# Fitting a minibinder to a helical face of a minor tail protein

The helices of this minor tail protein present small nonpolar side chains and tyrosines among acids and lysines. The chemical problem is to cover the greasy surface without stripping water from a charged group and leaving it no partner.

Target: MAEPTNPVEIESRIRDVVSYIAKGSAVVRNARDEYLAAKRKYQLALATKRQECSGSRSDREDMALIANAELWEQMDTSEVTMKYAQDKKDDLEKELSGLQTSARLIMQEYNVSGR

Starting 77-residue minibinder: MAELIRRMLENQKATGGDPDNAEFILVWNVQVGFDTVAALRQFLRDIQALRRAETDPDSQDILDTLIEEARELIRQA

Predicted complex (target, then binder):
Amino acid sequence: MAEPTNPVEIESRIRDVVSYIAKGSAVVRNARDEYLAAKRKYQLALATKRQECSGSRSDREDMALIANAELWEQMDTSEVTMKYAQDKKDDLEKELSGLQTSARLIMQEYNVSGR
Amino acid sequence: MAELIRRMLENQKATGGDPDNAEFILVWNVQVGFDTVAALRQFLRDIQALRRAETDPDSQDILDTLIEEARELIRQA
């Protein structure tokens, strides 16, 4: 990230980051909802397949896992998407904290020099 | 980022989920996902390749939106 020292650049970046954080809360919520739905679907499909299979418990579990590999992949993709979005939102919150510190220091400099 | 987008689009097609919701999530990720113009330019090349191969209309619309967003971000850089 470039380190702005211009008050206008810092103010502009703060506005952008605040806007992205606010939108990010909805993004993370929506991504979490999709993950939880995919998880429920996978768990139900797994349980359903185990009830349909014959053989040892170990064999039935293996058959159920194999039969539902696609649903597992769908759940995995949704989880990665959710975690990625959360991580980026967390990064933006840390950036905002740093930008606010920079803004405070610039205002202190103006108070000393601006008579 | 392009590989995650490919996987999300496959999920969207497989589940019949809301394409507007997928677009909302993916646009945000593009907006906040790149530290450099070089990374963004590489992403644009990758996603254009996905677009050329895509046949599903909803996925095509999402990819077109992401391409335009990436171009706008490059222009602003």
């Amino acid at each position: 990230m470039a380190e702005p020292t211009n008050p206008v650049e810092i103010e502009s970046r703060i506005r952008d980051v605040v806007s992205y954080i606010a939108k990010g809360s909805a993004v993370v919520r929506n991504a979490r909802d999709e993950y939880l739905a995919a998880k429920r679907k996978y768990q139900l499909a797994l349980a359903t397949k185990r009830q349909e299979c014959s053989g040892s418990r170990s064999d039935r579990e293996d058959m159920a896992l194999i039969a539902n590999a696609e649903l597992w992949e769908q759940m995995d993709t949704s989880e990665v998407t959710m975690k990625y979005a959360q991580d980026k939102k967390d990064d933006l919150e840390k950036e905002l904290s740093g930008l606010q510190t920079s803004a405070r220091l610039i205002m202190q400099e103006y108070n000393v020099s601006g008579r | 980022m392009a590989e995650l987008i490919r996987r999300m689009l496959e999920n969207q097609k497989a589940t019949g989920g809301d394409p507007d919701n997928a677009e909302f999530i993916l646009v945000w990720n593009v907006q906040v996902g790149f530290d450099t113009v070089a990374a963004l330019r590489q992403f644009l090349r990758d996603i254009q390749a996905l677009r050329r191969a895509e046949t599903d209309p909803d996925s095509q619309d999402i990819l077109d939106t992401l391409i335009e967003e990436a171009r706008e971000l490059i222009r602003q850089a």

All structures and binding effects here are computed, and none is measured. Each design mutates the binder and is compared with the working design, the best so far.

## A22L, I25K and D35K

Problem: What follows from A22L and I25K in binder helix 2, with D35K in the next loop?

Solution: Predicted affinity rises, and this becomes the working design. Binder Ile25 rested on target Val27, Asn30 and Ala31. Lysine keeps the Val27 and Asn30 packing, hydrogen-bonds to Asn30 and forms a salt bridge with target Glu34, which loses its bond to binder Asn21. Binder Lys35 gains a backbone hydrogen bond to target Met1, while position 22 still makes no lasting contact. Lysine's greasy stem and charged tip plausibly suit position 25, but the mutations share the credit.

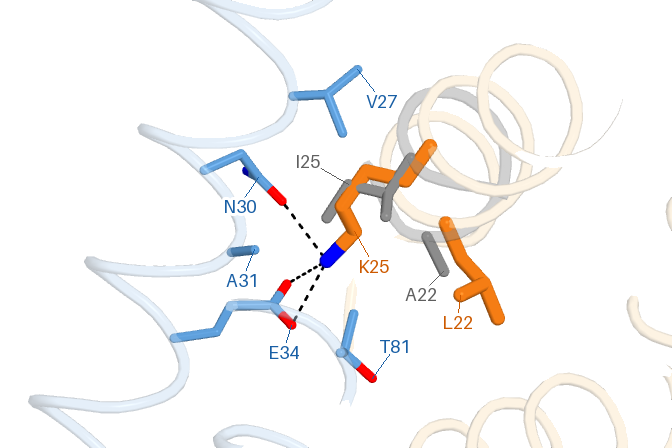
I25K and A22L near target Val27, Asn30 and Glu34, with old side chains gray, new ones orange and target residues blue. Throughout, dashed lines are the polar contacts of just the one model drawn; the description keeps to bonds found in a majority of the models.

## W28Y, V32K and G33E

Problem: How does helix 2 take W28Y, V32K and G33E?

Solution: Predicted binding is greatly reduced, and no reliable pose emerges. Binder Trp28 had hydrogen-bonded to target Tyr20's backbone and lain against Lys23, Gly24, Val27, Ala85, Lys88 and Lys89. Binder Val32 had touched target Tyr20, Lys88 and Leu92, which Gly33 reached only marginally at Lys88. A smaller ring and a lysine beside a lysine are plausible liabilities.

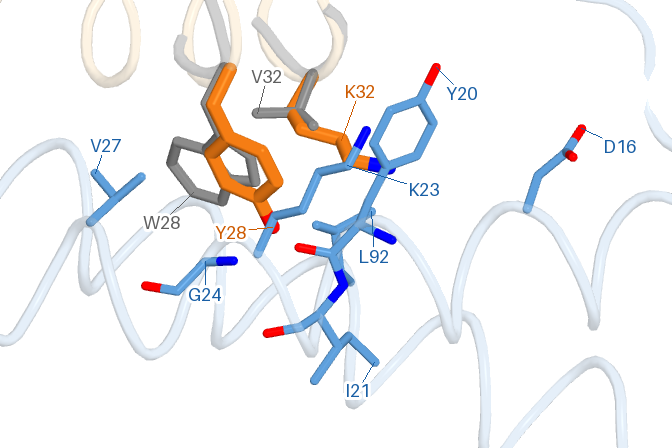
W28Y and V32K, overlaid on the earlier pose, near target Tyr20, Gly24 and Leu92.

## N29Y, V32T and T36V

Problem: What about N29Y and V32T in helix 2, with T36V in the loop?

Solution: Predicted affinity falls sharply. Binder Tyr29 extends asparagine's contact with target Tyr84 to Thr81 and Ala85. However, Thr32 keeps only target Tyr20, perhaps because a hydroxyl poorly replaces a methyl. Binder Val36 has no lasting contact, and binder Arg7 loses its salt bridge to target Glu73.

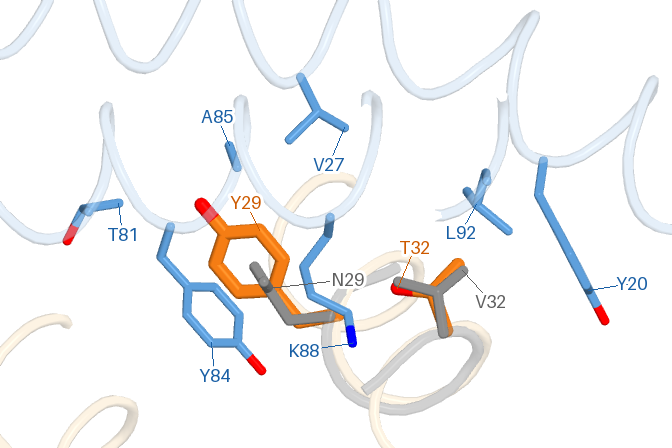
V32T and N29Y near target Tyr20, Tyr84 and Leu92.

## F24M, W28F and T36P

Problem: Do F24M and W28F in helix 2, with T36P, help or hurt?

Solution: They are expected to hurt badly. Binder position 24 shifts from target Ala26 and Val27 to Val27 and Asn30, and Pro36 contributes no contact. Phe28 reaches target Leu92 but gives up Ala85, Lys89 and the bond to Tyr20. Lacking tryptophan's ring NH, it cannot donate that bond, a likely cost.

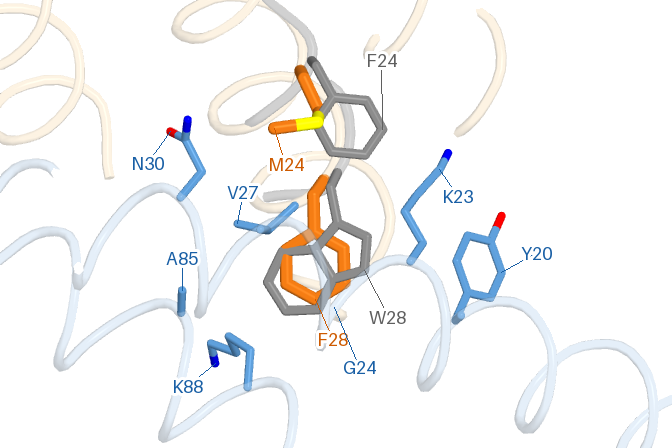
W28F and F24M near target Tyr20, Val27 and Ala85.

## L4K, V32I and F34P

Problem: What comes of L4K in helix 1, V32I in helix 2 and F34P in the loop?

Solution: The predicted effect is strongly negative, with no dependable pose. Binder Leu4 had covered target Val80 and Tyr84, where a charge seems unwelcome. Isoleucine may crowd Val32's site, and proline may distort a loop that only grazed the target.

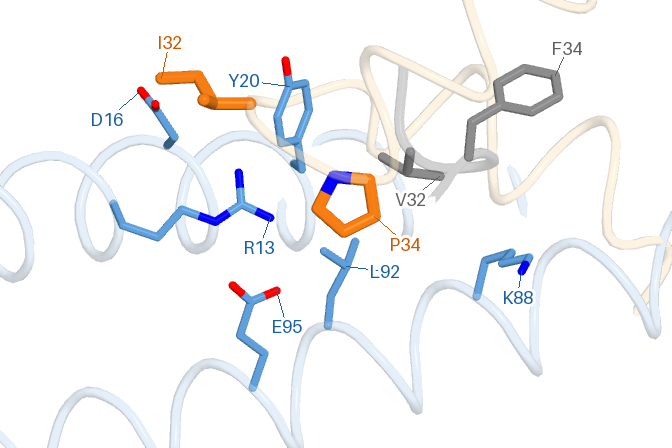
V32I and F34P, overlaid on the earlier pose, near target Tyr20, Lys88 and Leu92.

## A14N, K25E and K35I

Problem: Suppose helix 1 takes A14N, alongside K25E and K35I?

Solution: Predicted affinity is far lower, and the placement is uncertain. Binder Ala14 had only brushed the target, and Lys35 had bonded through its backbone. Glu25 would put an acid where lysine paired with target Glu34, so repulsion is a reasonable suspect.

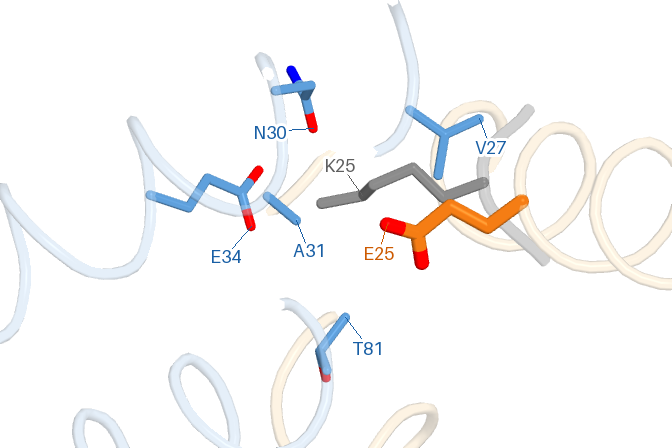
K25E, overlaid on the earlier pose, near target Asn30 and Glu34.

## L4K, R7Q and M8I

Problem: How does helix 1 respond to L4K, R7Q and M8I?

Solution: Predicted binding is much reduced, with no trustworthy pose. Binder Arg7 had formed salt bridges with target Glu73 and Asp76 and hydrogen-bonded to Thr77. Neutral glutamine cannot pair those charges. The packing of binder Leu4, and of Met8 on target Thr81, may suffer too.

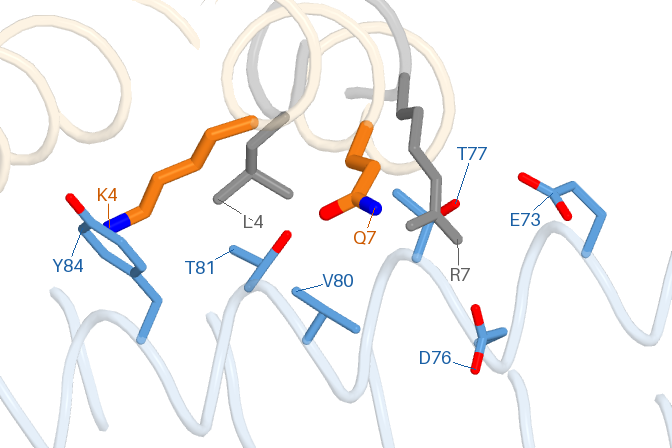
R7Q and L4K, overlaid on the earlier pose, near target Glu73, Asp76 and Val80.

## R7G, Q31E and K35Y

Problem: What happens with R7G, K35Y and, in helix 2, Q31E?

Solution: Predicted affinity falls steeply, and the binder sits differently. Its Gly7 loses arginine's contacts. Its position 31 leaves target Tyr20 for a hydrogen bond to Tyr84 and a salt bridge with Lys88, while Tyr35 trades target Met1 for Lys23. These new bonds apparently cannot offset the losses.

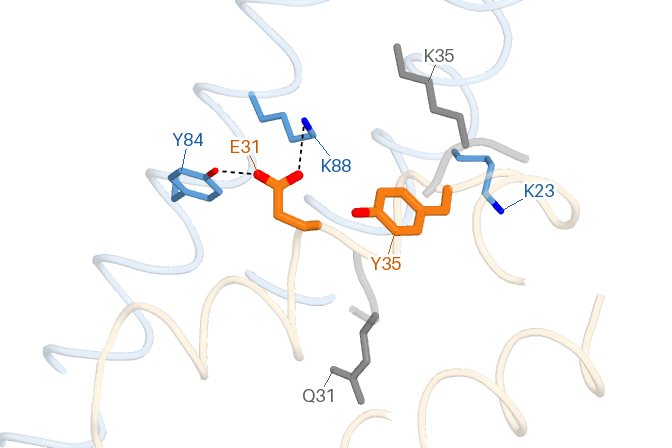
Q31E and K35Y, with the old binder overlaid on the new pose, near target Lys23, Tyr84 and Lys88.

## L4Y, R7F and V32A

Problem: How do L4Y and R7F in helix 1 fare with V32A?

Solution: The set is expected to hurt greatly, and no convincing pose is found. Binder Phe7 offers the target's acids no charge, Tyr4 may crowd target Val80, and Ala32 probably underfills valine's site.

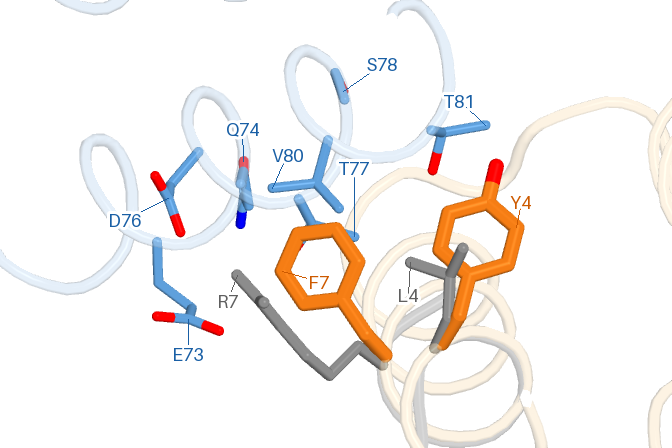
R7F and L4Y, overlaid on the earlier pose, near target Glu73, Asp76 and Val80.

## K25W, N29W and G33E

Problem: What do K25W, N29W and G33E do for helix 2?

Solution: Predicted affinity is lower. Binder Trp25 lies on target Val27, Thr81 and Ala85, abandoning Asn30 and Glu34. Trp29, like asparagine, packs only against target Tyr84. Binder Glu33 pairs with target Lys88, but binder Arg7 loses Glu73. The lost polar bonds may outweigh the gains.

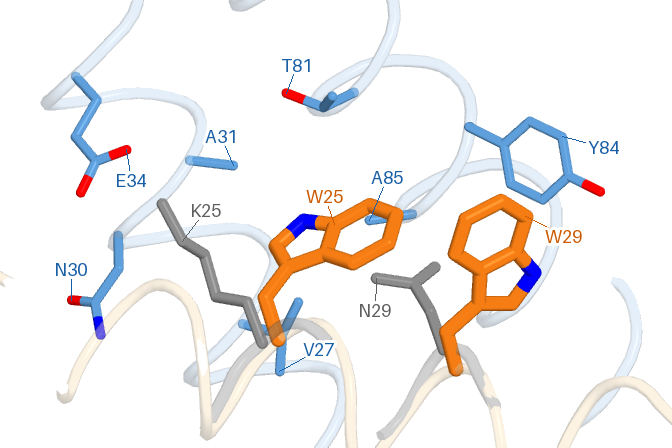
K25W and N29W near target Val27, Glu34 and Tyr84.

## F24H, K25Y and W28I

Problem: And F24H, K25Y and W28I, all in helix 2?

Solution: The predicted effect is heavily negative, leaving the pose unresolved. Binder His24 brings polarity to phenylalanine's nonpolar site, Tyr25 cannot form the salt bridge to target Glu34, and Ile28 lacks tryptophan's breadth and NH. Any could contribute.

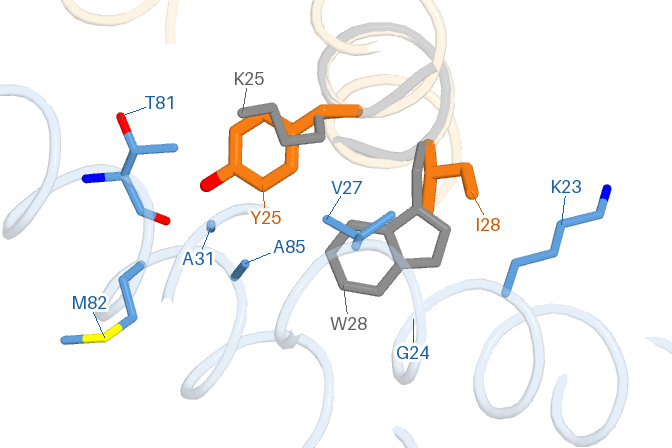
W28I and K25Y, overlaid on the earlier pose, near target Gly24, Val27 and Ala85.

## N29F, V37E and Q76R

Problem: What results from N29F, with V37E in helix 3 and Q76R in helix 4?

Solution: Predicted binding is improved, and the working design takes all three mutations. Binder Phe29 spreads from target Tyr84 onto Thr81 and Ala85, while positions 37 and 76 make no lasting target contact before or after. Added nonpolar burial is the likeliest explanation, though unisolated. Tyr29 reached the same residues in a losing design, but alongside V32T and T36V.

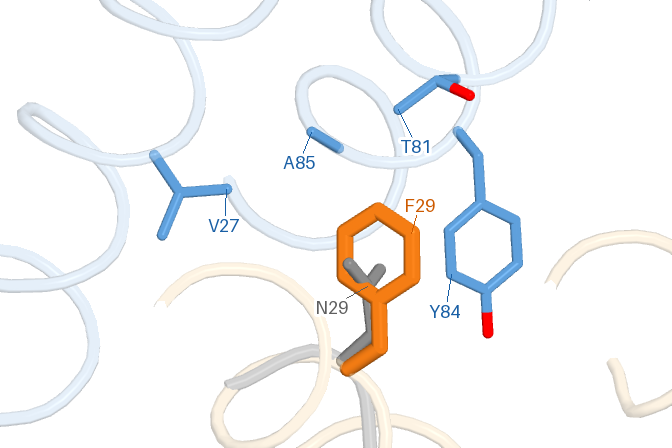
N29F near target Thr81, Tyr84 and Ala85.

## R7N, F24Y and V32A

Problem: Where do R7N, F24Y and V32A lead?

Solution: Predicted affinity falls a long way. Binder Asn7 loses the acids and merely brushes target Thr77, while Ala32 leaves target Tyr20 and scarcely reaches Lys88 or Leu92. Both seem too short. Binder Tyr24 swaps target Ala26 for Lys23.

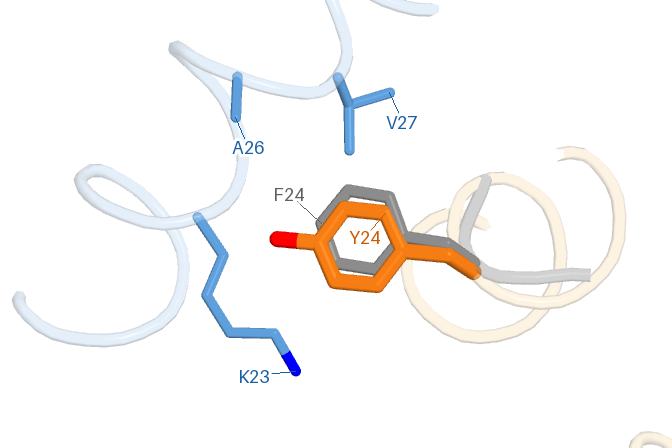
F24Y near target Lys23, Ala26 and Val27.

## A14F, N21S and V32M

Problem: What is the balance of A14F in helix 1 with N21S and V32M in helix 2?

Solution: The predicted effect is negative. Binder Phe14 and Ser21 turn marginal contacts into packing on target Glu70 and Gln74 and a hydrogen bond to Asn30, respectively. Yet Met32 keeps only target Leu92, and binder Phe24 and Lys25 lose some packing. Position 32 may need valine's shape as well as its greasiness.

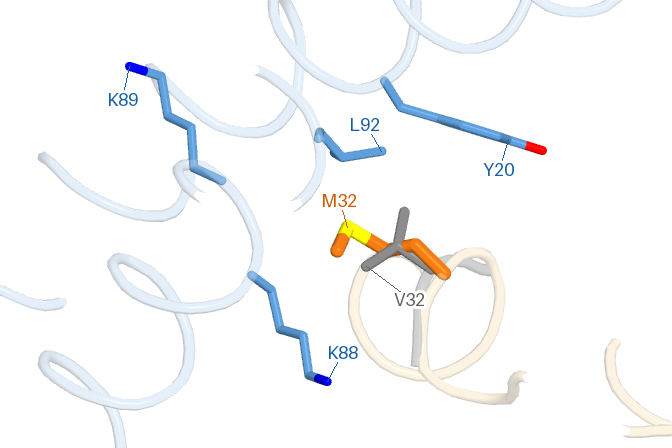
V32M near target Tyr20, Lys88 and Leu92.

## R7H, M8Q and A14G

Problem: What does helix 1 make of R7H, M8Q and A14G?

Solution: Predicted binding is sharply reduced. Binder Gln8 replaces packing on target Thr81 with a hydrogen bond, but His7 and Gly14 make no lasting contact. Binder Asn11 also lets go of target Gln74 and Thr77, suggesting that the helix loosens.

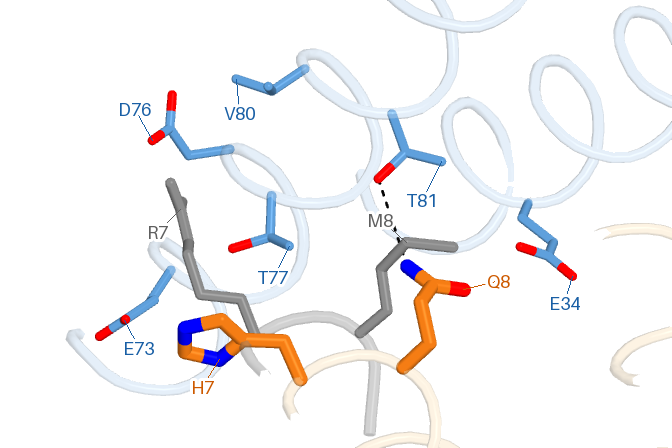
R7H and M8Q near target Glu73, Asp76 and Thr81.

## R7K, K25R and F29Y

Problem: How do the like-for-like mutations R7K, K25R and F29Y fare?

Solution: Predicted affinity is much lower. Binder Lys7 loses the salt bridges despite its charge, perhaps for want of arginine's forked tip. Arg25 keeps target Glu34 but loses Ala31 and the hydrogen bond to Asn30. Binder Tyr29 adds target Val27 and trades packing on Thr81 for a bond to its backbone.

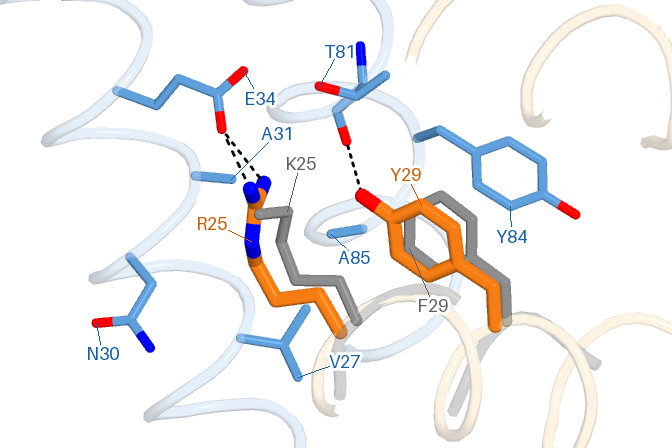
K25R and F29Y near target Asn30, Glu34 and Thr81.

## What this target wants

The best design carries A22L, I25K, D35K, N29F, V37E and Q76R. Its predicted affinity is far higher than the starting design's, and its interface is modelled with confidence.

Final sequence: MAELIRRMLENQKATGGDPDNLEFKLVWFVQVGFKTEAALRQFLRDIQALRRAETDPDSQDILDTLIEEARELIRRA

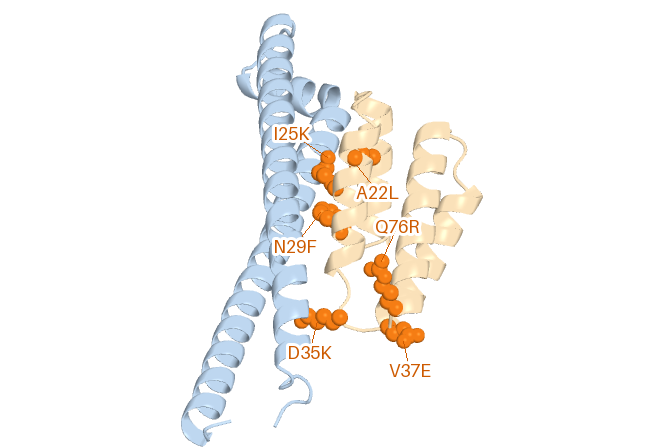
The final complex, with target pale blue, binder pale orange and side chains changed from the start as orange spheres.

Because the mutations came in groups, each position's preference is an inference. On binder helix 2, the predictions favor Trp28 for broad packing and its bond to target Tyr20, Phe29 over target Thr81, Tyr84 and Ala85, and compact Val32 among target Tyr20, Lys88 and Leu92. Binder Phe24 covers target Ala26 and Val27, while Lys25 reaches Asn30 and Glu34.

On helix 1, they favor Arg7 facing target Glu73 and Asp76, nonpolar Leu4 and Met8 over target Val80, Tyr84 and Thr81, and Asn11 bonding to target Gln74's backbone.

The predictions argue against a charge at binder position 4, an acid at 25, and replacing Arg7, Trp28 or Val32: every design that changes one of those three has lower predicted affinity, even when the substitute looks conservative.